# A minibinder for a Solimonas HEAT repeat protein

A tyrosine sits on one helix of this HEAT repeat domain-containing protein from Solimonas, with small greasy side chains and charged residues for neighbours. That surface is the site for a helical minibinder of 63 residues.

Target: MNSILTRLLLDVLRAASAETYLKAQDEALPLAARQYGELAAEAQDNPDPALRIEALELVALLGQADADNLLLACIHGDTESRVAEHAKALLYRLTVARNVMESGQMSEAGLAEHQARRRRRSAEARYRK

Starting binder: SLEEIRKDLKEDSEEGLEFQFEDLVDFLNKKQQKKYRKEMKAAKTKKEMIEVILDVFQQAMSN

Structure prediction before any mutation:
């Protein structure tokens, strides 16, 4: 729990506004990509379910080839219902995203715009009372 | 499969279902979004909410 990646995940969790949350995610993403095995371990094994959720958000944002298997492992293996629910939503979104891309229903730029809108909506909802 | 998704959605809270709906409906065109938002507003039970979400998922996968 003393890794730099864990500290960046804590910065995401502690963010006080949607804009700070989004910036903290952007700061974590390059390291999360370089240390993907550690990101996957944080998503599955971190004792704080809130940190597991934030790790899963980064897994989905990176969208690497094994993201589906990691999400499925959390859906079936995580003891916290809120983590499993979050993983399900991410998996269904990624499944549709891949389909609309591969079928040509949405351009790569259109999908990126969709992802940016979802990120902002999610961040704003997080800080809504 | 759809049956597996339906089973999974039964375990979610209403708040979780609304979140999933918003994530999926955003893939659809404006006319379809208007249709499904109207259907989601009309849903009175979790069962009805789930059926709307499944319809959205199928629409997104078939477009």

Nothing here is measured: the structures are predictions, and each effect on binding is a computational verdict on the modelled interface.

Each variant is built on the best design so far, the incumbent, and compared with it. Residues numbered up to 63 are the binder's, and all higher numbers, including that tyrosine, Tyr92, are the target's.

## The first two helices and the tail

Problem: What does Glu11→Lys/Phe19→Gly/Glu22→Ile do to the binder's first two helices?

Solution: Predicted binding is about the same, so the starting design stays. Position 11 only grazes the target's Glu85 and Lys88 with either charge. Gly19 gives up packing on Ala89, and Ile22 loses a faint touch on Arg121. Leu9 newly meets Tyr92, which may compensate.

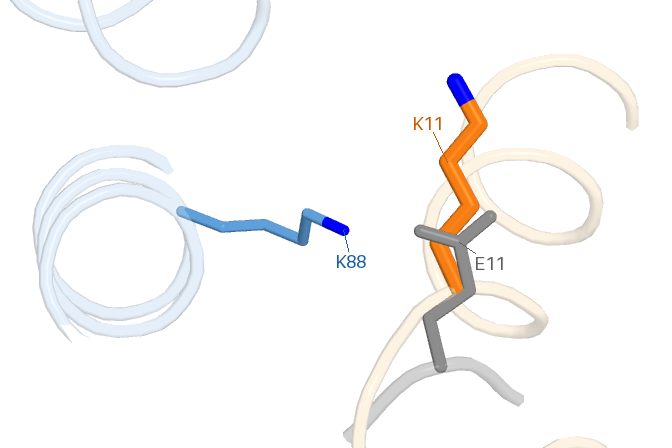
Glu11→Lys beside Lys88, with the old side chain gray, the new one orange and target residues blue. Throughout, dashed lines are the polar contacts of just the one model drawn; the text counts only contacts that most of the models share.

Problem: How does Phe27→Leu fare in the second helix?

Solution: The modelled interaction gets weaker. Phe27 lies against the target's Val96, Ala97 and Val100, flanked by Arg93 and His114. The leucine variant has no reliable placement, perhaps because the smaller side chain covers less of this patch.

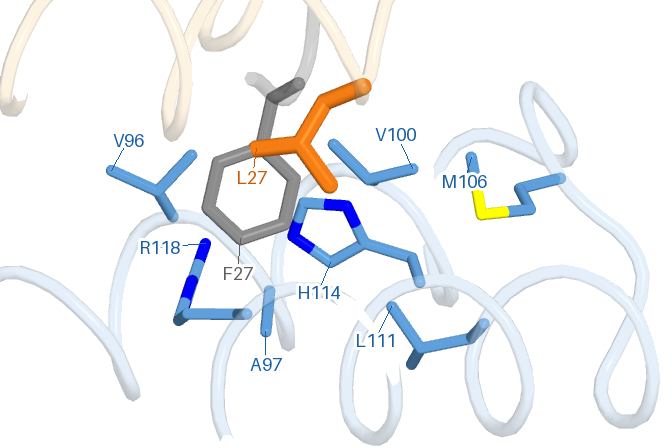
Phe27→Leu among Val96, Ala97, Val100 and His114.

Problem: What about Asn63→Gln, at the binder's very end?

Solution: Predicted binding hardly moves, and Asn63 stays. The hydrogen bond to the target's Gln105 survives, plausibly because it involves backbone. Packing on Gln105 fades, while Asp26 gains a hydrogen bond to His114.

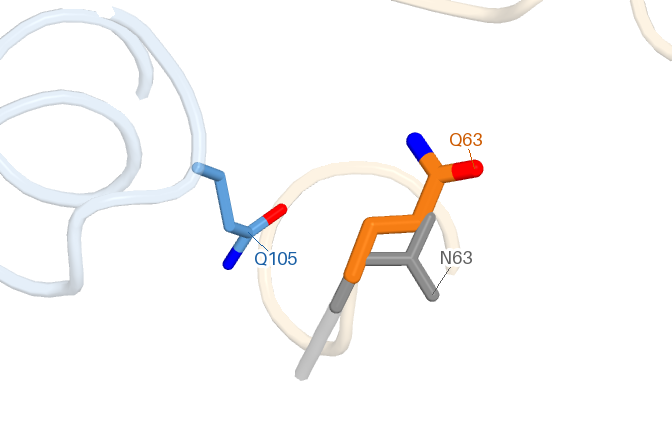
Asn63→Gln next to Gln105.

Problem: What happens with Phe27→Val?

Solution: Predicted binding is reduced, and the binder's position becomes uncertain. Valine is hydrophobic but short, and probably cannot span Val96, Ala97 and Val100 as the ring does.

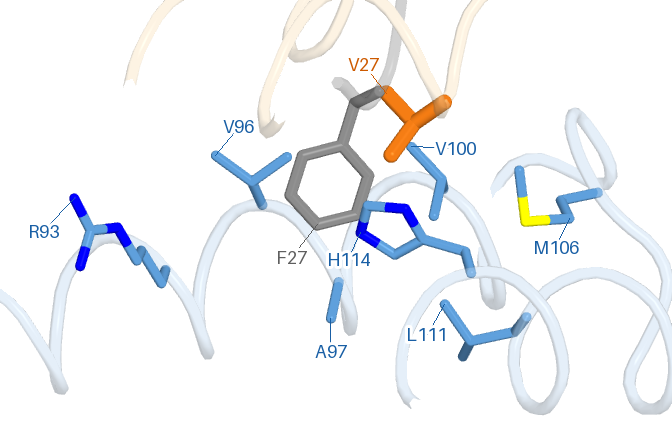
Phe27→Val with Val96, Ala97, Val100 and His114.

Problem: And Phe27→His?

Solution: The modelled interaction gets much weaker, with no dependable pose. Histidine keeps a ring, but a smaller, polar one. Together, these substitutions suggest that the patch needs both bulk and hydrophobicity, so Phe27 stays.

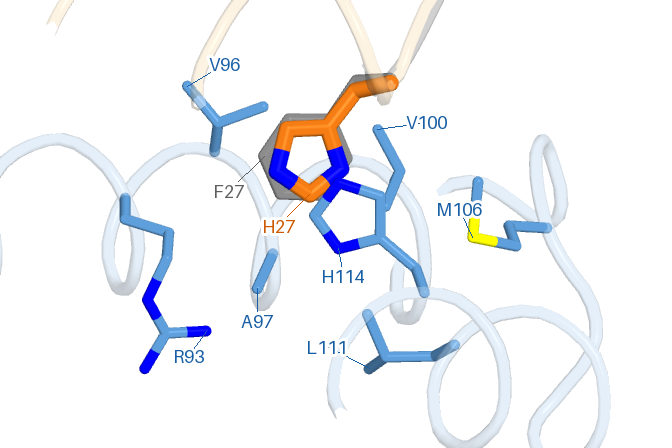
Phe27→His, overlaid on the earlier pose, near Val96, Ala97 and Val100.

Problem: What does Gln20→Phe do in the same helix?

Solution: Predicted binding improves, making this variant the incumbent. Gln20 rests on the target's Ala89 and Tyr92, whereas Phe20 concentrates on Tyr92, where ring against ring is plausibly a better match. Elsewhere, Asp8 forms a salt bridge with Lys88, Phe19 reaches Ser122 and Glu22 packs on Arg121. Asp26 loses its bridge to Arg121, and Ala60 its packing on Val96.

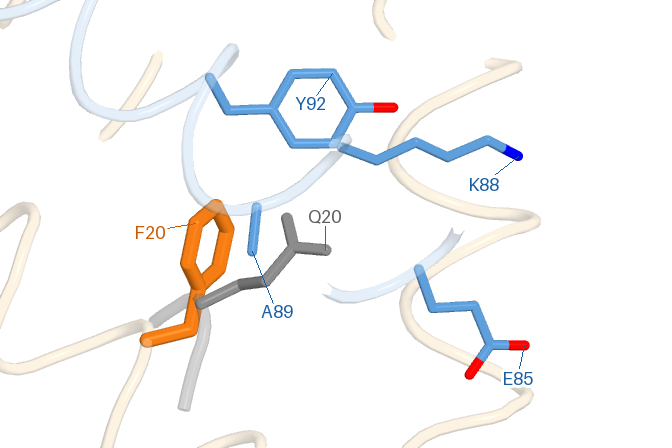
Gln20→Phe beside Ala89 and Tyr92.

## Along the second and fourth helices

Problem: How does Glu15→Ala/Ala60→Pro/Asn63→Glu compare?

Solution: Predicted binding falls sharply, and no trustworthy pose remains. In the incumbent, Glu15 has no lasting contact, while Ala60 and Asn63 make backbone hydrogen bonds with the target's Asn99 and Gln105. Proline could distort the fourth helix, but no substitution here is tested alone.

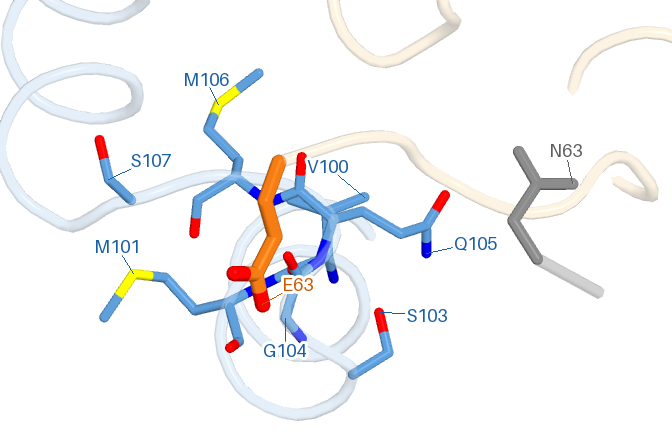
Asn63→Glu, overlaid on the earlier pose, near Val100, Gln105 and Met106.

Problem: What follows from Glu22→Phe, in the second helix?

Solution: The modelled interaction is far weaker, leaving the placement unsettled. Glu22 packs on the target's Arg121, but the earlier variant carrying Ile22 gives up the acid at no net cost. The ring's bulk may be at fault, though the contacts do not establish why.

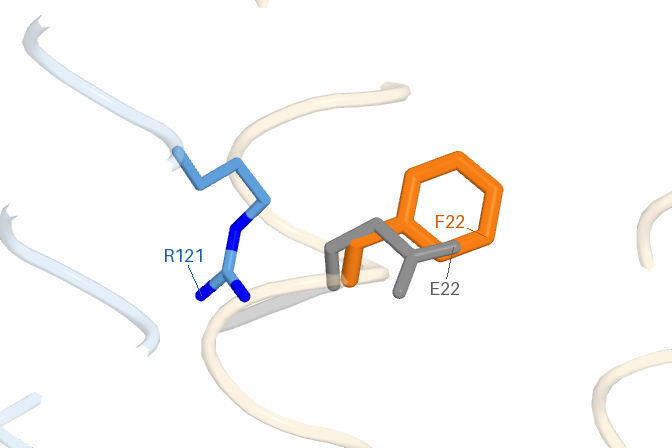
Glu22→Phe, overlaid on the earlier pose, beside Arg121.

Problem: What does Glu15→Thr do near the start of that helix?

Solution: Predicted binding is essentially unchanged, and Glu15 stays. Neither side chain keeps in contact with the target, which probably explains the indifference.

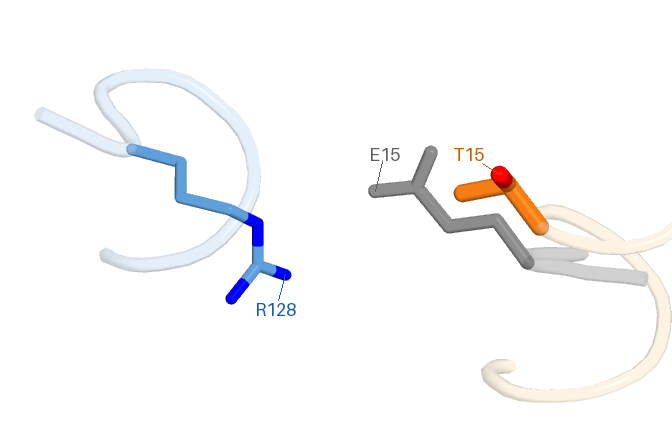
Glu15→Thr, shown with Arg128.

Problem: How about Asp26→Pro, further along?

Solution: Predicted binding is greatly reduced, with no convincing pose. In the incumbent, Asp26 packs on the target's His114 and forms a salt bridge with Arg117. Proline removes that charge and lacks the backbone NH a helix needs, so it may also disturb neighbouring Phe27.

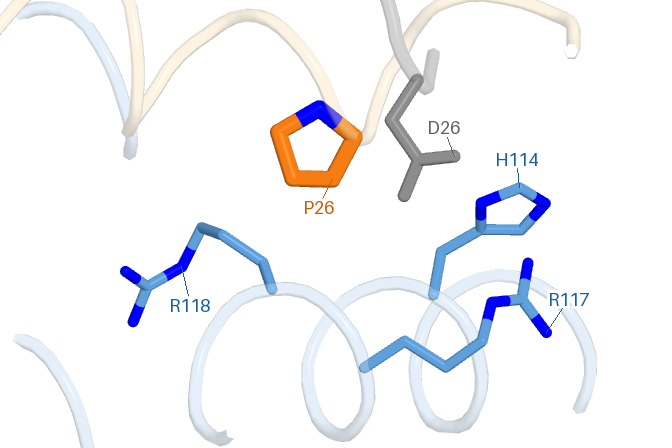
Asp26→Pro with His114, Arg117 and Arg118.

Problem: What comes of Glu4→Tyr/Glu22→Gln/Phe57→Trp, spread over three helices?

Solution: The modelled interaction weakens greatly, and the pose becomes doubtful. In the incumbent, Glu4 brushes the target's Tyr92, Glu22 meets Arg121 and Phe57 rests on Val96. Tryptophan might crowd that valine, but the blame cannot be divided.

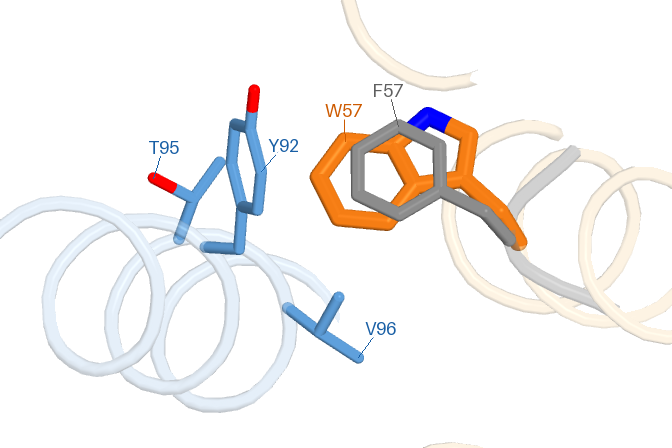
Phe57→Trp near Tyr92, Thr95 and Val96.

Problem: And Met61→Phe, in the fourth helix?

Solution: Predicted binding drops steeply, without a clear placement. Met61 lies across the target's Thr95, Val96 and Asn99. A flexible chain can presumably follow that surface where a rigid ring cannot.

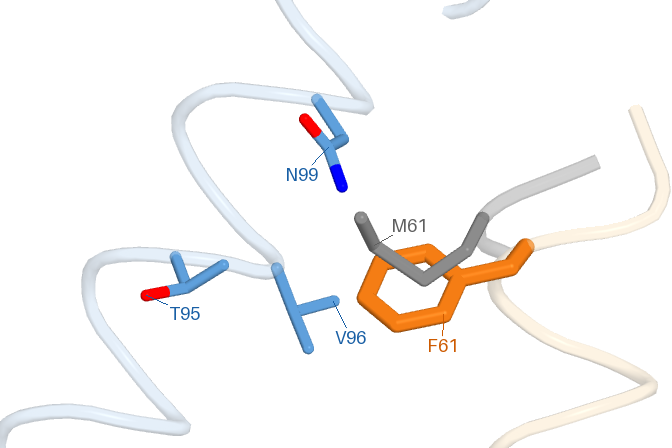
Met61→Phe against Thr95, Val96 and Asn99.

## The first loop and the arginine face

Problem: What does Asp12→Phe/Asp23→Asn/Asp26→Glu do to the loop and second helix?

Solution: The modelled interaction gets much stronger, and this variant becomes the incumbent. Asp12 sits close to the like charge of the target's Glu85, whereas Phe12 packs on Glu85 and Lys88, likely relieving repulsion. Asn23 trades salt bridges with Arg118 and Arg121 for a hydrogen bond to Arg93. The longer Glu26 packs on Arg118 and bridges to Arg121 instead of Arg117.

Nearby, Ser13 gains hydrogen bonds to Glu85, Phe19 shifts from Ser122 to His86, and Glu22 leaves Arg121. The credit belongs to the substitutions as a group.

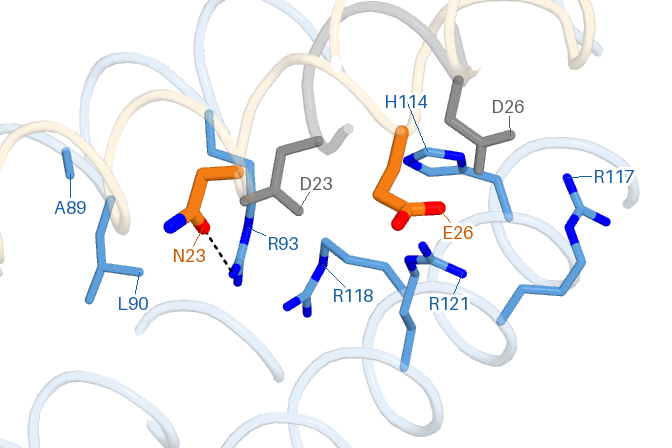
Asp23→Asn/Asp26→Glu among Arg93, His114, Arg117, Arg118 and Arg121.

Problem: How does Phe12→Tyr/Ser13→Lys/Asn23→Phe fare in the same region?

Solution: Predicted binding is much reduced, and the pose is unreliable. The variant removes the serine hydroxyl that bonds to the target's Glu85 and the amide that bonds to Arg93, and adds a hydroxyl to the ring beside Lys88. Any of these could contribute.

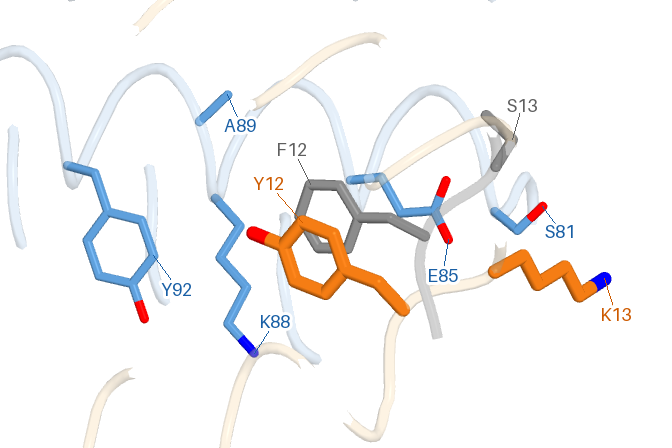
Phe12→Tyr/Ser13→Lys near Glu85, Lys88 and Tyr92.

## The fourth helix and the loop near Glu85

Problem: What is the effect of Met61→Glu?

Solution: The modelled interaction becomes far weaker. Methionine's packing on the target's Val96 and Asn99 disappears, and glutamate only skims Gln105. Given the phenylalanine result, this spot seems to need a side chain both flexible and nonpolar.

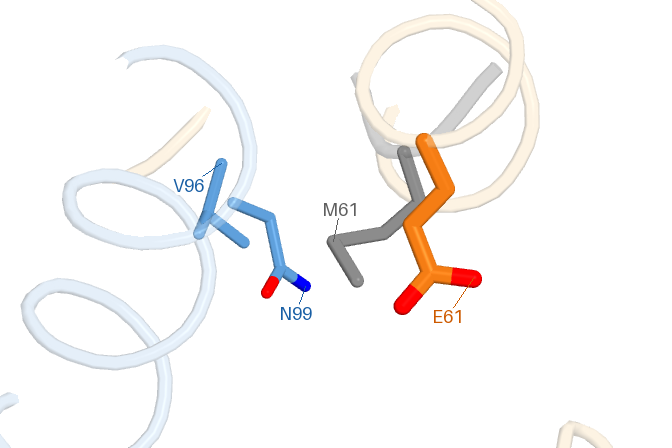
Met61→Glu with Val96 and Asn99.

Problem: What about Ser62→Thr, next door?

Solution: Predicted binding holds level, and Ser62 stays. Both residues only glance off the target's Gln105, so the added methyl apparently finds little to do.

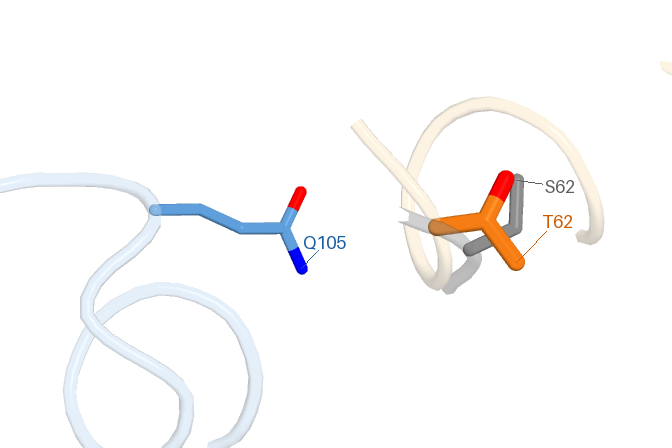
Ser62→Thr beside Gln105.

Problem: What happens in the loop with Ser13→Arg?

Solution: Predicted binding suffers badly, with no secure placement. Ser13 holds the target's Glu85 through both backbone and side-chain hydrogen bonds. Arginine offers a complementary charge but may be too long for that close arrangement, which would also fit the variant carrying Lys13.

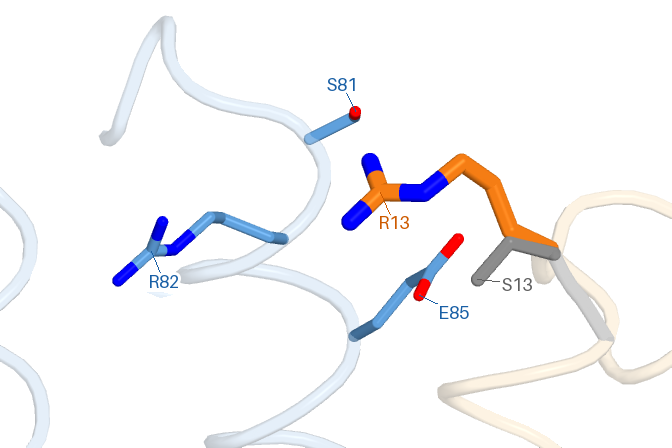
Ser13→Arg, overlaid on the earlier pose, near Ser81, Arg82 and Glu85.

Problem: What does Ala60→Val do in the fourth helix?

Solution: The modelled interaction gets stronger, and Val60 is kept. Both side chains only lightly touch the target's Val96, Val100 and Gln105, and Phe27 loses its packing on Arg93. Extra hydrophobic bulk near the valines may help, but the contacts do not explain the gain.

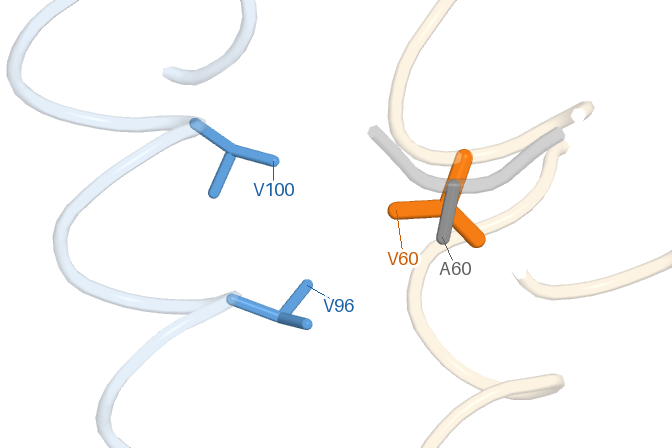
Ala60→Val near Val96 and Val100.

## What this target wants

The best design carries Asp12→Phe/Gln20→Phe/Asp23→Asn/Asp26→Glu/Ala60→Val. Its modelled interface is confident, and its predicted binding is far better than the starting design's.

Final binder: SLEEIRKDLKEFSEEGLEFFFENLVEFLNKKQQKKYRKEMKAAKTKKEMIEVILDVFQQVMSN

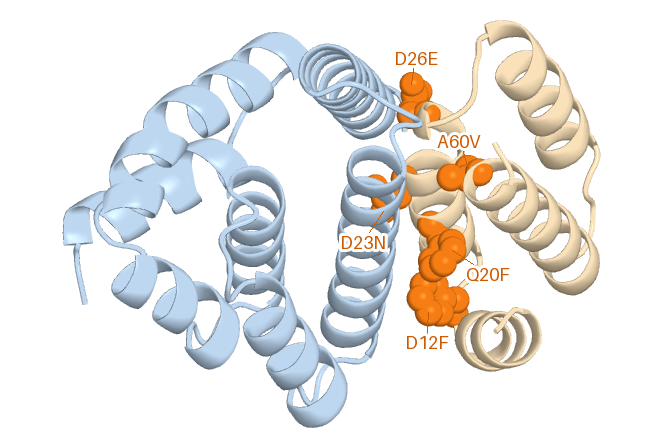
The final complex, with the target pale blue, the binder pale orange and side chains that differ from the start as orange spheres.

The predictions favor a hydrophobic centre. The binder's Phe27 covers the target's Val96, Ala97 and Val100, while Leu24, Phe57 and a flexible Met61 gather around Val96, with Val60 at the edge. Phe20 packs on Ala89 and Tyr92, and Ile5 and Asp8 also engage the tyrosine.

At the charged rim, they favor a small hydrogen-bonding Ser13 at Glu85, along with a trio tested only together: Phe12 against Glu85 and Lys88, neutral Asn23 at Arg93, and acidic Glu26 reaching Arg121. Positions 15, 62 and 63 tolerate modest changes.

The predictions argue against smaller or polar residues at 27, phenylalanine or glutamate at 61, phenylalanine at 22, long basic side chains at 13, and proline in the contacting helices.